Biochemist: The target is the enamine deaminase RidA from Burkholderiales, and the starting design is a 64-residue minibinder.

Target sequence: MTSFRINPASLNGEPSAYSNGILVKSSEVTLYVSGQIGVDTKGICSTDFESQTRQAWRNIEAILSEAEMTLKDIVKTTIFLVNSTDYPSFAKVRTEVLKGHKPASTLVYVSALVKPEWKVEIDVIASR

Starting design: MKTVIIFKVDEEYEMMIFDENGNLLDQRELTKKEYKELLKEYAKKYDLKVLYNKSGVSIYSAEV

The predicted pose of the binder on its target:
């Protein structure tokens, strides 16, 4: 599988943390990951936003690992945040975990997730 | 009073503006030049507070 970042010069600048597009050629497998929330293996959701975000990424990594993939295989993220004041913290964690990997990305602020204590949900598509 | 958050995460530079009730009014990515200029302007005009500053991450706030 070969993938390419697509950032046309005609658009307003190149995004810093994601790509405007990801072109995938000759993919062997594609994994669709259900939106992951910050709930651990014991069913516990931290009250701390950063902790929930890190847990959501760990849940994603666990699912990727079952398909013999890593975070570097992510081609698209869709991110739901409840509180816009959490965006700087989200951006910090995203940069730490993705380590310069820049998938295509959608991020929206929503009024609520399924439970009121959930602060973040991350949906992923991966390909290799 | 509105709250303005100006932040950097590696090469991502952003500004967020909130109303008095904490509702998001605006959010946009900045160029590095705009980020530096905005910080200078806000440090001169307002009480610019450092909320976080470690390892390539800087977060500032001001009441305007």
């Amino acid at each position: 599988m070969t993938s390419f970042r697509i950032n046309p010069a005609s658009l307003n600048g190149e995004p810093s943390a994601y790509s405007n597009g990801i072109l995938v050629k000759s993919s062997e497998v594609t994994l669709y990951v259900s939106g992951q929330i910050g709930v651990d293996t014991k069913g516990i959701c931290s009250t701390d936003f950063e902790s929930q975000t890190r847990q959501a990424w760990r849940n994603i990594e666990a699912i990727l690992s079952e398909a013999e993939m890593t975070l570097k295989d992510i081609v698209k993220t869709t991110i739901f945040l409840v509180n816009s004041t959490d965006y700087p913290s989200f951006a910090k964690v995203r940069t730490e975990v993705l380590k310069g990997h820049k998938p295509a990305s959608t991020l929206v602020y929503v009024s609520a997730l399924v439970k009121p204590e959930w602060k973040v949900e991350i949906d992923v598509i991966a390909s290799r | 009073m509105k709250t303005v958050i100006i932040f950097k995460v590696d090469e991502e530079y952003e500004m967020m503006i909130f109303d008095e009730n904490g509702n998001l009014l605006d959010q946009r990515e900045l160029t590095k030049k705009e980020y530096k200029e905005l910080l200078k302007e806000y440090a001169k005009k307002y009480d610019l507070k450092v909320l976080y500053n470690k390892s390539g991450v800087s977060i500032y706030s001001a009441e305007v």

Where does it sit?

Structural biologist: Its sheet lies against the target's helical stretch from Ser84 to Thr95, also reaching Ser16 in a loop and Tyr109 on a strand. Every structure and binding verdict here comes from computation rather than experiment.

Biochemist: What is V9T+F18Q predicted to do to the interaction?

Structural biologist: Loosen it. On the binder's first strand, Val9 rests against the target's Ala91, Lys92 and Thr95; threonine hydrogen-bonds to Thr95 but leaves Lys92. On the second strand, Gln18 only grazes Ser84 and Thr85, which Phe18 covers. Lost nonpolar contact may be the cost. The starting sequence remains the working design.

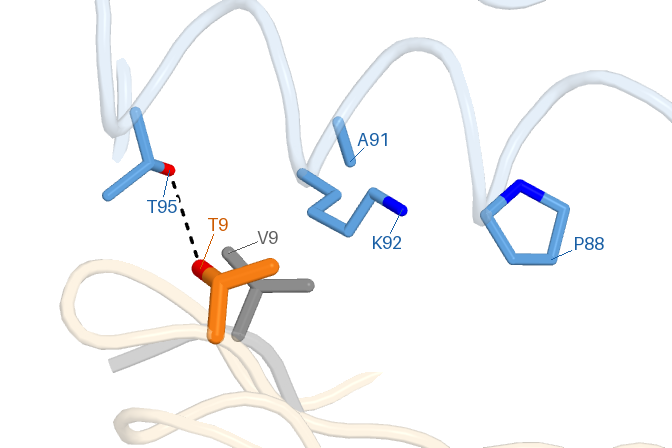
V9T beside the target's Ala91, Lys92 and Thr95, with the old side chain gray, the new one orange and target residues blue. In every panel, a dashed line is a polar contact in that particular model; the text counts only contacts that most of the models share.

Biochemist: Does I5Q+E12A reduce predicted binding?

Structural biologist: Yes, greatly, and no reliable complex emerges. The binder's Ile5 hardly reaches the target's Pro88, but Glu12, on the second strand, hydrogen-bonds to Tyr87 and forms a salt bridge with Arg94. Alanine can do neither, though Gln5 may also contribute.

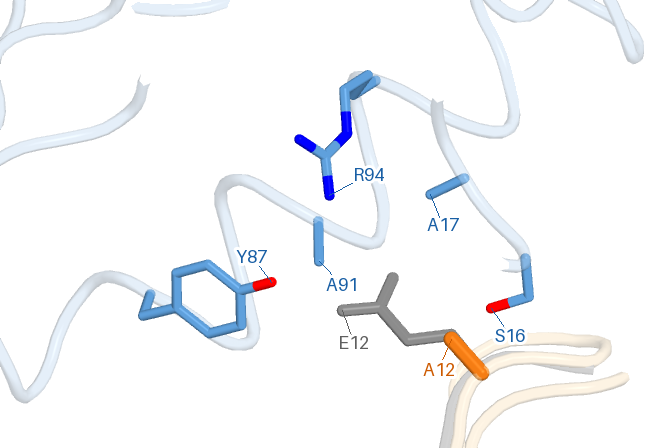
E12A near the target's Tyr87 and Arg94.

Biochemist: Is F7Y+I59V expected to be better, worse or a tie?

Structural biologist: Far worse, with no trustworthy placement. The binder's Phe7, on the first strand, lies against the target's Tyr87 and Pro88, and Ile59, on the fifth, also meets Pro88. An added hydroxyl and a shorter neighbour may spoil that nonpolar fit.

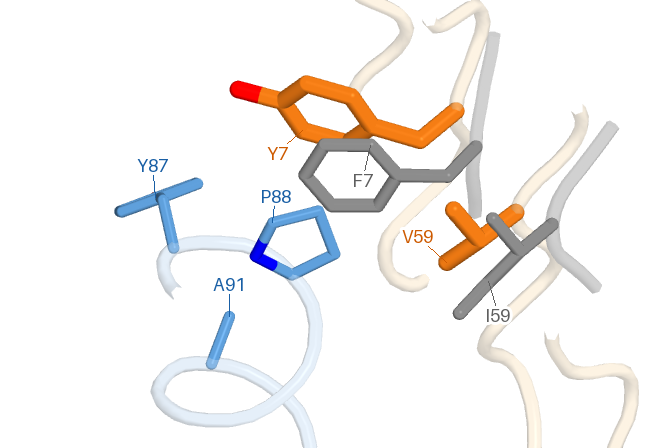
F7Y+I59V with the target's Tyr87, Pro88 and Ala91.

Biochemist: Does F7N+D10E compromise modelled recognition?

Structural biologist: Yes, severely, leaving the binder's position uncertain. Small, polar asparagine is probably a poor substitute for Phe7 against the target's rings. The binder's loop residue Asp10, which touches Thr95, lengthens too, so the effects are entangled.

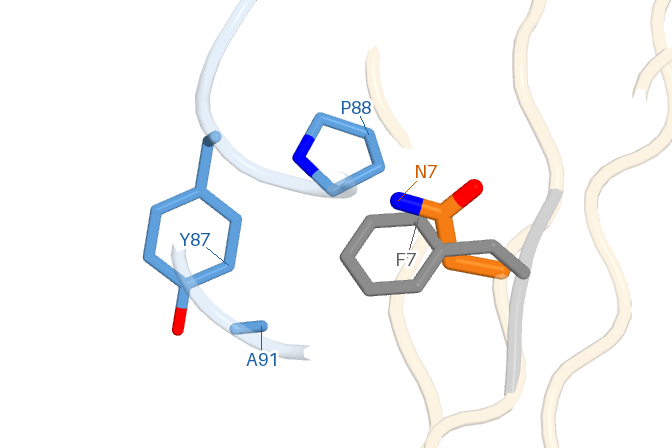
F7N near the target's Tyr87 and Pro88, overlaid on the working design's pose.

Biochemist: Is predicted binding diminished in V9K+E12Q?

Structural biologist: Yes, sharply, and no dependable pose appears. The mutant puts a positive charge near the target's Lys92 and removes the negative partner of Arg94. Either could be costly beside these basic residues.

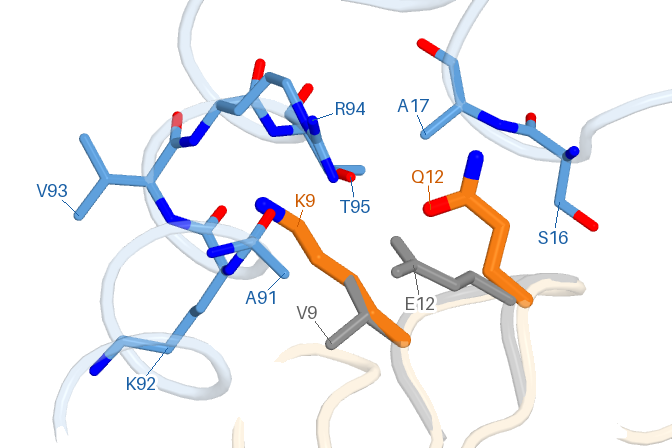
V9K+E12Q near the target's Lys92 and Arg94, superimposed on the working design's pose.

Biochemist: What should V9R+E29D do to the interaction?

Structural biologist: Loosen it greatly, by prediction, with no credible docking. Arginine brings bulk and positive charge to Val9's place beside the target's Lys92. On the binder's third strand, Glu29 hydrogen-bonds to the target's Ser16, and aspartate may fall short.

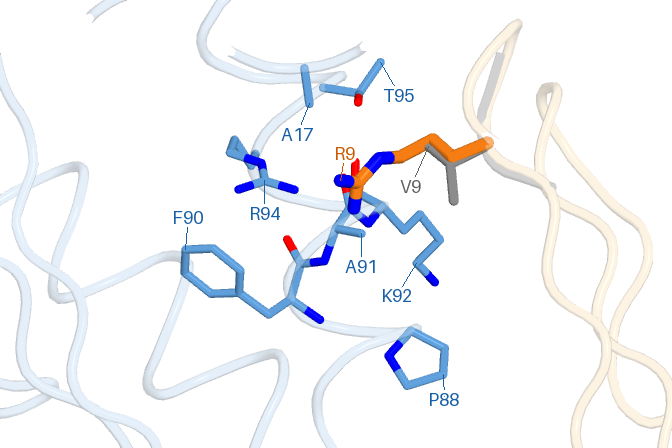
V9R near the target's Ala91, Lys92 and Thr95, laid over the working design's pose.

Biochemist: Does E12Y+E29D reduce computed binding?

Structural biologist: Yes, by a lot. Tyr12 contacts the target's Ser16 and Ala17 and hydrogen-bonds to Tyr87 and Arg94, but the salt bridge is gone. Asp29 loses hold of Ser16. Neutral hydrogen bonds apparently do not make up for those losses.

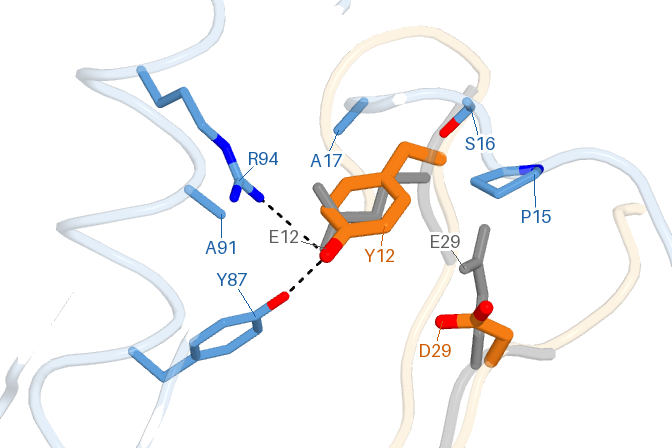
E12Y+E29D with the target's Ser16, Tyr87 and Arg94.

Biochemist: How would you tag Q27R+E29L?

Structural biologist: Far worse in the predictions. On the binder's third strand, Gln27 hydrogen-bonds to the target's Tyr109; arginine turns to Tyr87 instead, while Glu12 loses its bond to that residue. Leucine's side chain cannot hydrogen-bond to Ser16. The polar network seems disrupted.

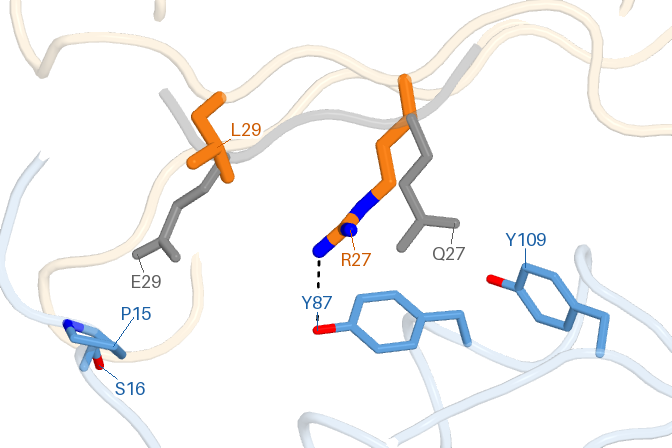
Q27R+E29L with the target's Ser16, Tyr87 and Tyr109.

Biochemist: Is recognition expected to suffer with F7M+L24N?

Structural biologist: Yes, badly. Met7 still meets the target's Tyr87 and Pro88. The binder's loop residue Leu24 spans Ser84 and Tyr109, whereas asparagine keeps only Ser84, and Met16 slips off Ser84 too. Thinner nonpolar cover is a plausible cause.

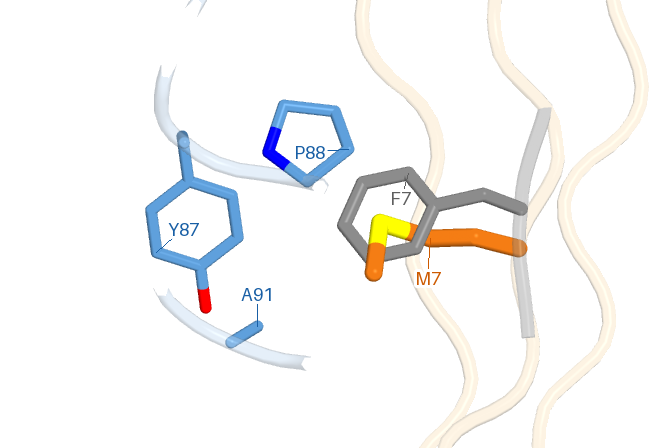
F7M with the target's Tyr87, Pro88 and Ala91.

Biochemist: Is modelled binding diminished in E14Q+Y52E?

Structural biologist: No, it is enhanced. On the binder's second strand, Gln14 keeps Glu14's hydrogen bond and contact with the target's Tyr87, and Glu12 now nestles against that ring too. On the fourth strand, Tyr52 merely leans on the target's Lys92, whereas Glu52 forms a salt bridge with it. That pairing may explain the gain, though neither replacement appears alone. This becomes the working design.

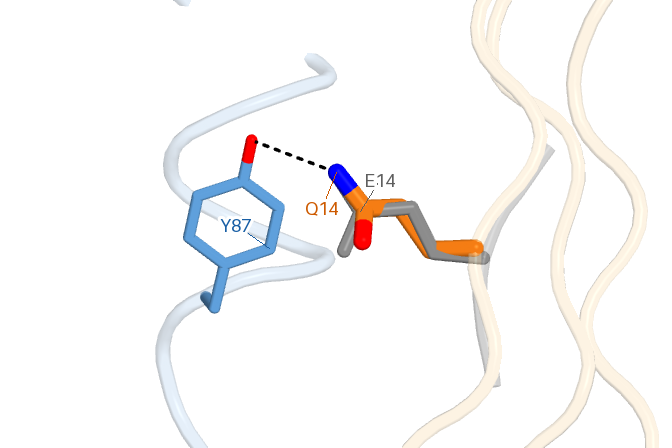
E14Q beside the target's Tyr87.

Biochemist: What is the predicted effect of V9I+E12D?

Structural biologist: It loosens the interaction. Ile9 keeps valine's partners, but Asp12 gives up the target's Tyr87 and Arg94, retaining only a backbone hydrogen bond with Ser16. The binder's Glu29 also loses Ser16. Charge at position 12 seems insufficient without glutamate's reach.

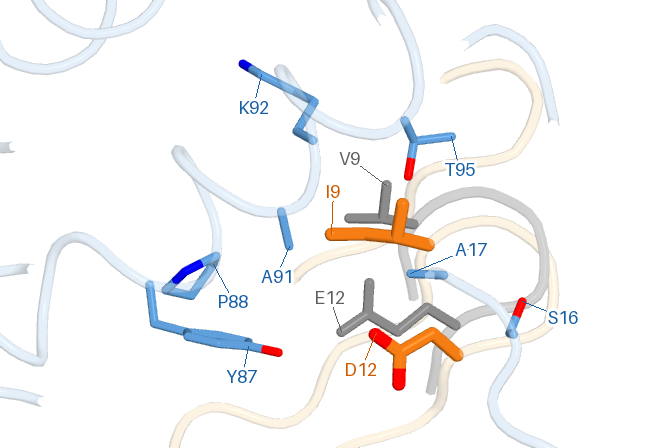
V9I+E12D with the target's Ser16, Tyr87, Ala91 and Lys92.

Biochemist: Does F7L+E12N reduce expected binding?

Structural biologist: Yes, heavily, and the binder cannot be placed with confidence. Leucine lacks Phe7's flat face, and asparagine lacks Glu12's length and charge. Both positions serve the target's Tyr87, so its support probably suffers.

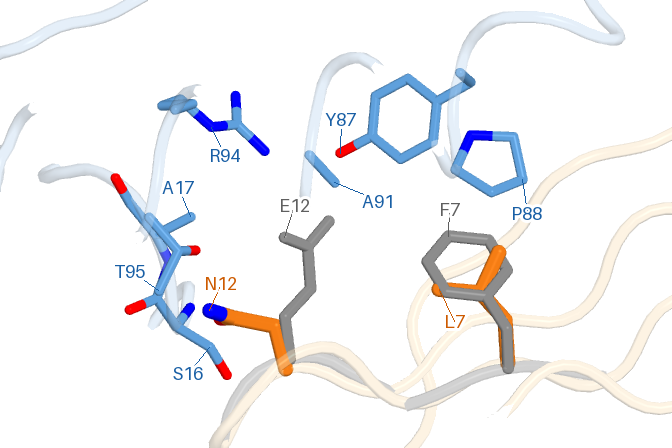
F7L+E12N near the target's Tyr87, Pro88 and Arg94, overlaid on the working design's pose.

Biochemist: Better, worse or tie for F7L+L24E?

Structural biologist: Far worse as modelled, again without a reliable pose. The binder keeps Glu12 this time, but loses Phe7's ring and puts a charge where Leu24 covers the target's Ser84 and Tyr109. Either change could be responsible.

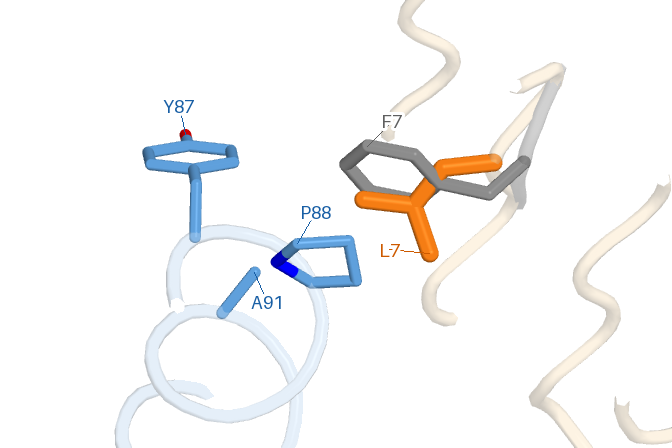
F7L near the target's Tyr87 and Pro88, superimposed on the working design's pose.

Biochemist: Does F7W+V9S compromise predicted recognition?

Structural biologist: Yes, seriously. Trp7 keeps the target's Tyr87 and Pro88 and adds Ala91, but Ser9 only brushes Ala91 and Lys92. The binder's Met16 loses Tyr87 and Pro88. The larger ring may crowd its neighbour while serine leaves a gap.

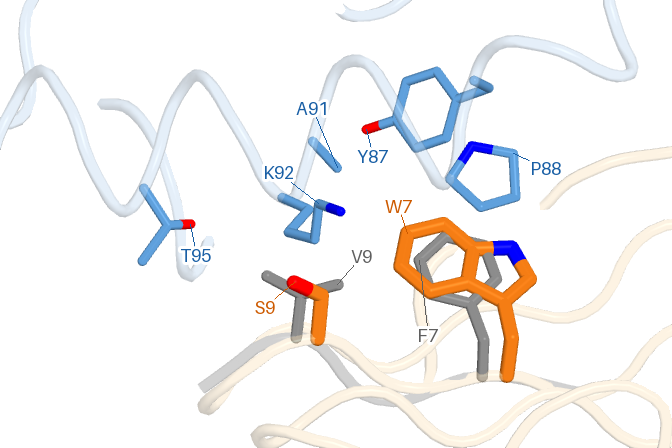
F7W+V9S with the target's Tyr87, Pro88, Ala91 and Lys92.

Biochemist: Is computed binding diminished in E12Q+L24T?

Structural biologist: Yes, greatly. Gln12 abandons the target's Tyr87 and Arg94 and hydrogen-bonds to Thr95. Thr24 bonds to Ser84 but no longer reaches Tyr109. These new bonds look like poor trades for a salt bridge and leucine's nonpolar contact.

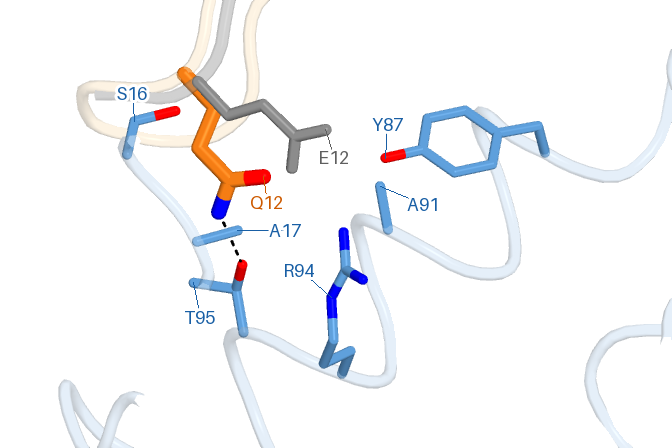
E12Q with the target's Tyr87, Arg94 and Thr95.

Biochemist: What does F7I+E12Y do to the modelled interaction?

Structural biologist: It loosens it drastically, with no convincing arrangement. Branched isoleucine may fit the target's Tyr87 and Pro88 less well than Phe7, and Tyr12 offers Arg94 no negative charge.

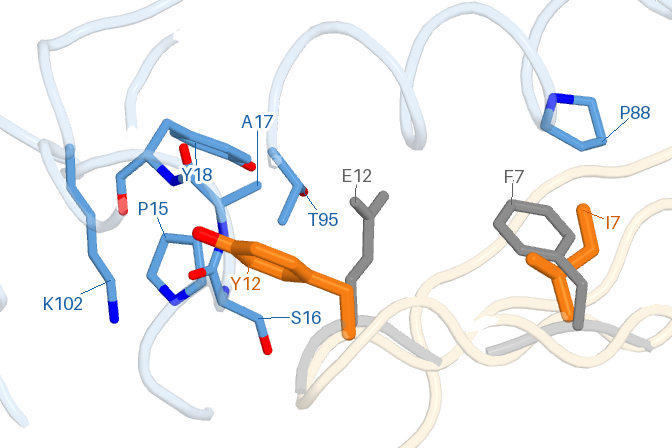
F7I+E12Y near the target's Ser16, Ala17 and Pro88, laid over the working design's pose.

Biochemist: Does V9M+Q27K reduce predicted binding?

Structural biologist: Yes, steeply, and the pose is unresolved. Methionine is longer than Val9, and lysine may not reproduce Gln27's bond to the target's Tyr109. The milder losses at position 9 involve threonine and isoleucine, hinting that valine's compact, branched shape matters.

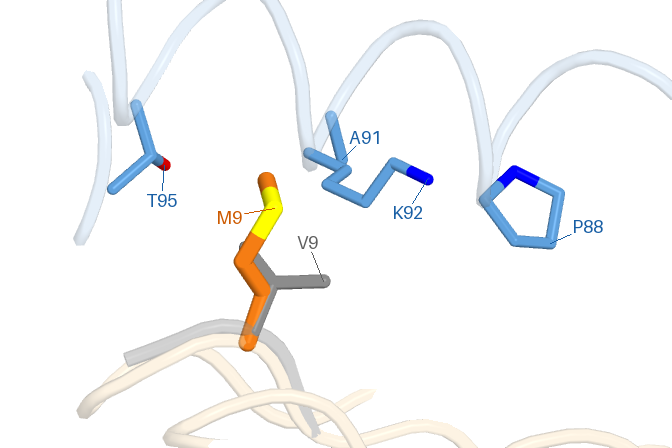
V9M near the target's Ala91, Lys92 and Thr95, overlaid on the working design's pose.

Biochemist: Which tag goes to Q14R+V57L?

Structural biologist: Far worse by prediction, with no dependable complex. Arginine replaces Gln14 at the target's Tyr87, possibly bringing positive charge too near Arg94. On the binder's fifth strand, leucine might overfill Val57's place against Lys92.

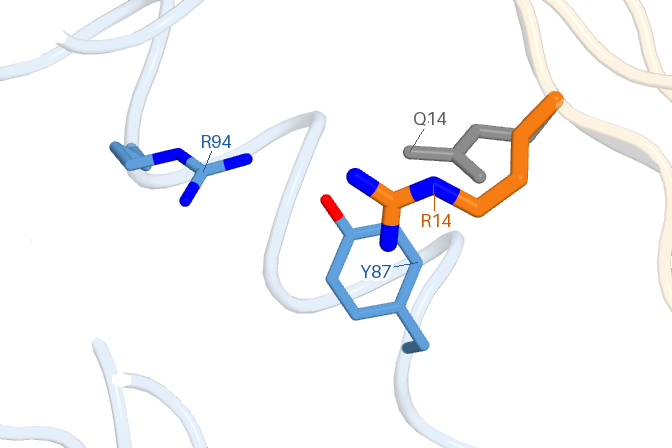
Q14R near the target's Tyr87 and Arg94, superimposed on the working design's pose.

Biochemist: Does K36E+L51E compromise expected recognition?

Structural biologist: No, it improves greatly. Neither position 36, in the binder's helix, nor 51, on its fourth strand, holds a steady target contact before or after. Elsewhere, the binder's Asn53 gains a hydrogen bond to the target's Ser89, and Ser55 to Glu50 and Ser89. Val9 loses Thr95, Met16 loses Pro88, and Gln14 loses its hydrogen bond to Tyr87. The effect seems indirect, and the contacts do not reveal its cause. Both replacements are kept.

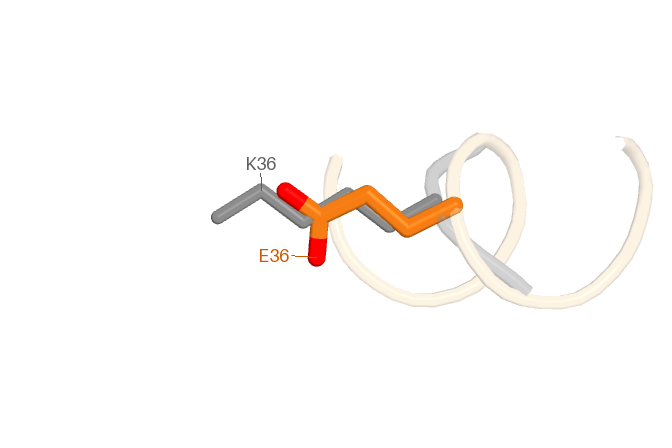
K36E, with no target residue close enough to draw.

Biochemist: Which design comes out best overall?

Structural biologist: That one, carrying E14Q+K36E+L51E+Y52E. Its predicted binding is far better than the start's, and its interface is modelled with confidence.

Final design: MKTVIIFKVDEEYQMMIFDENGNLLDQRELTKKEYEELLKEYAKKYDLKVEENKSGVSIYSAEV

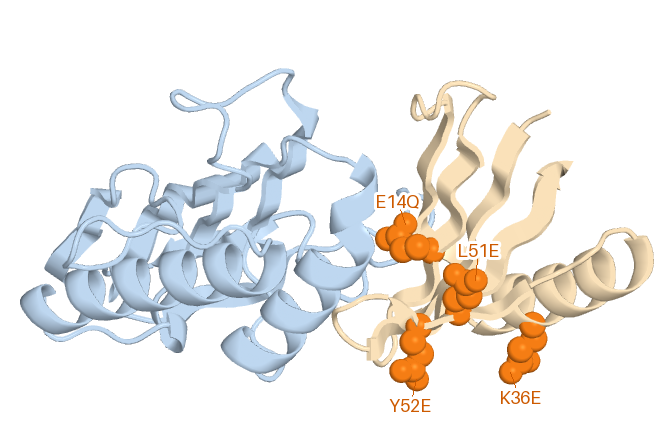
The whole final complex, with the target pale blue, the binder pale orange and side chains that differ from the start as orange spheres.

Biochemist: What does this target want from a binder?

Structural biologist: The predictions favor a nonpolar core with polar edges. The binder's Phe7 covers the target's Tyr87 and Pro88, compact Val9 meets Ala91 and Lys92, and Leu24 spans Ser84 and Tyr109, supported by Met16, Phe18, Val57 and Ile59. Position 12 appears to need glutamate's length and charge to reach Tyr87 and Arg94. Gln14 lies against Tyr87, while Gln27, Glu29, Asn53 and Ser55 supply hydrogen bonds around the rim.

They also favor the added glutamates at 36, 51 and 52, although Glu52's salt bridge is not among the final contacts. They disfavor replacing Phe7 or Glu12, making position 24 polar, shortening Glu29, and placing positive charges at 9, 14 or 27. Because every replacement comes paired with another, each single-position preference remains an inference.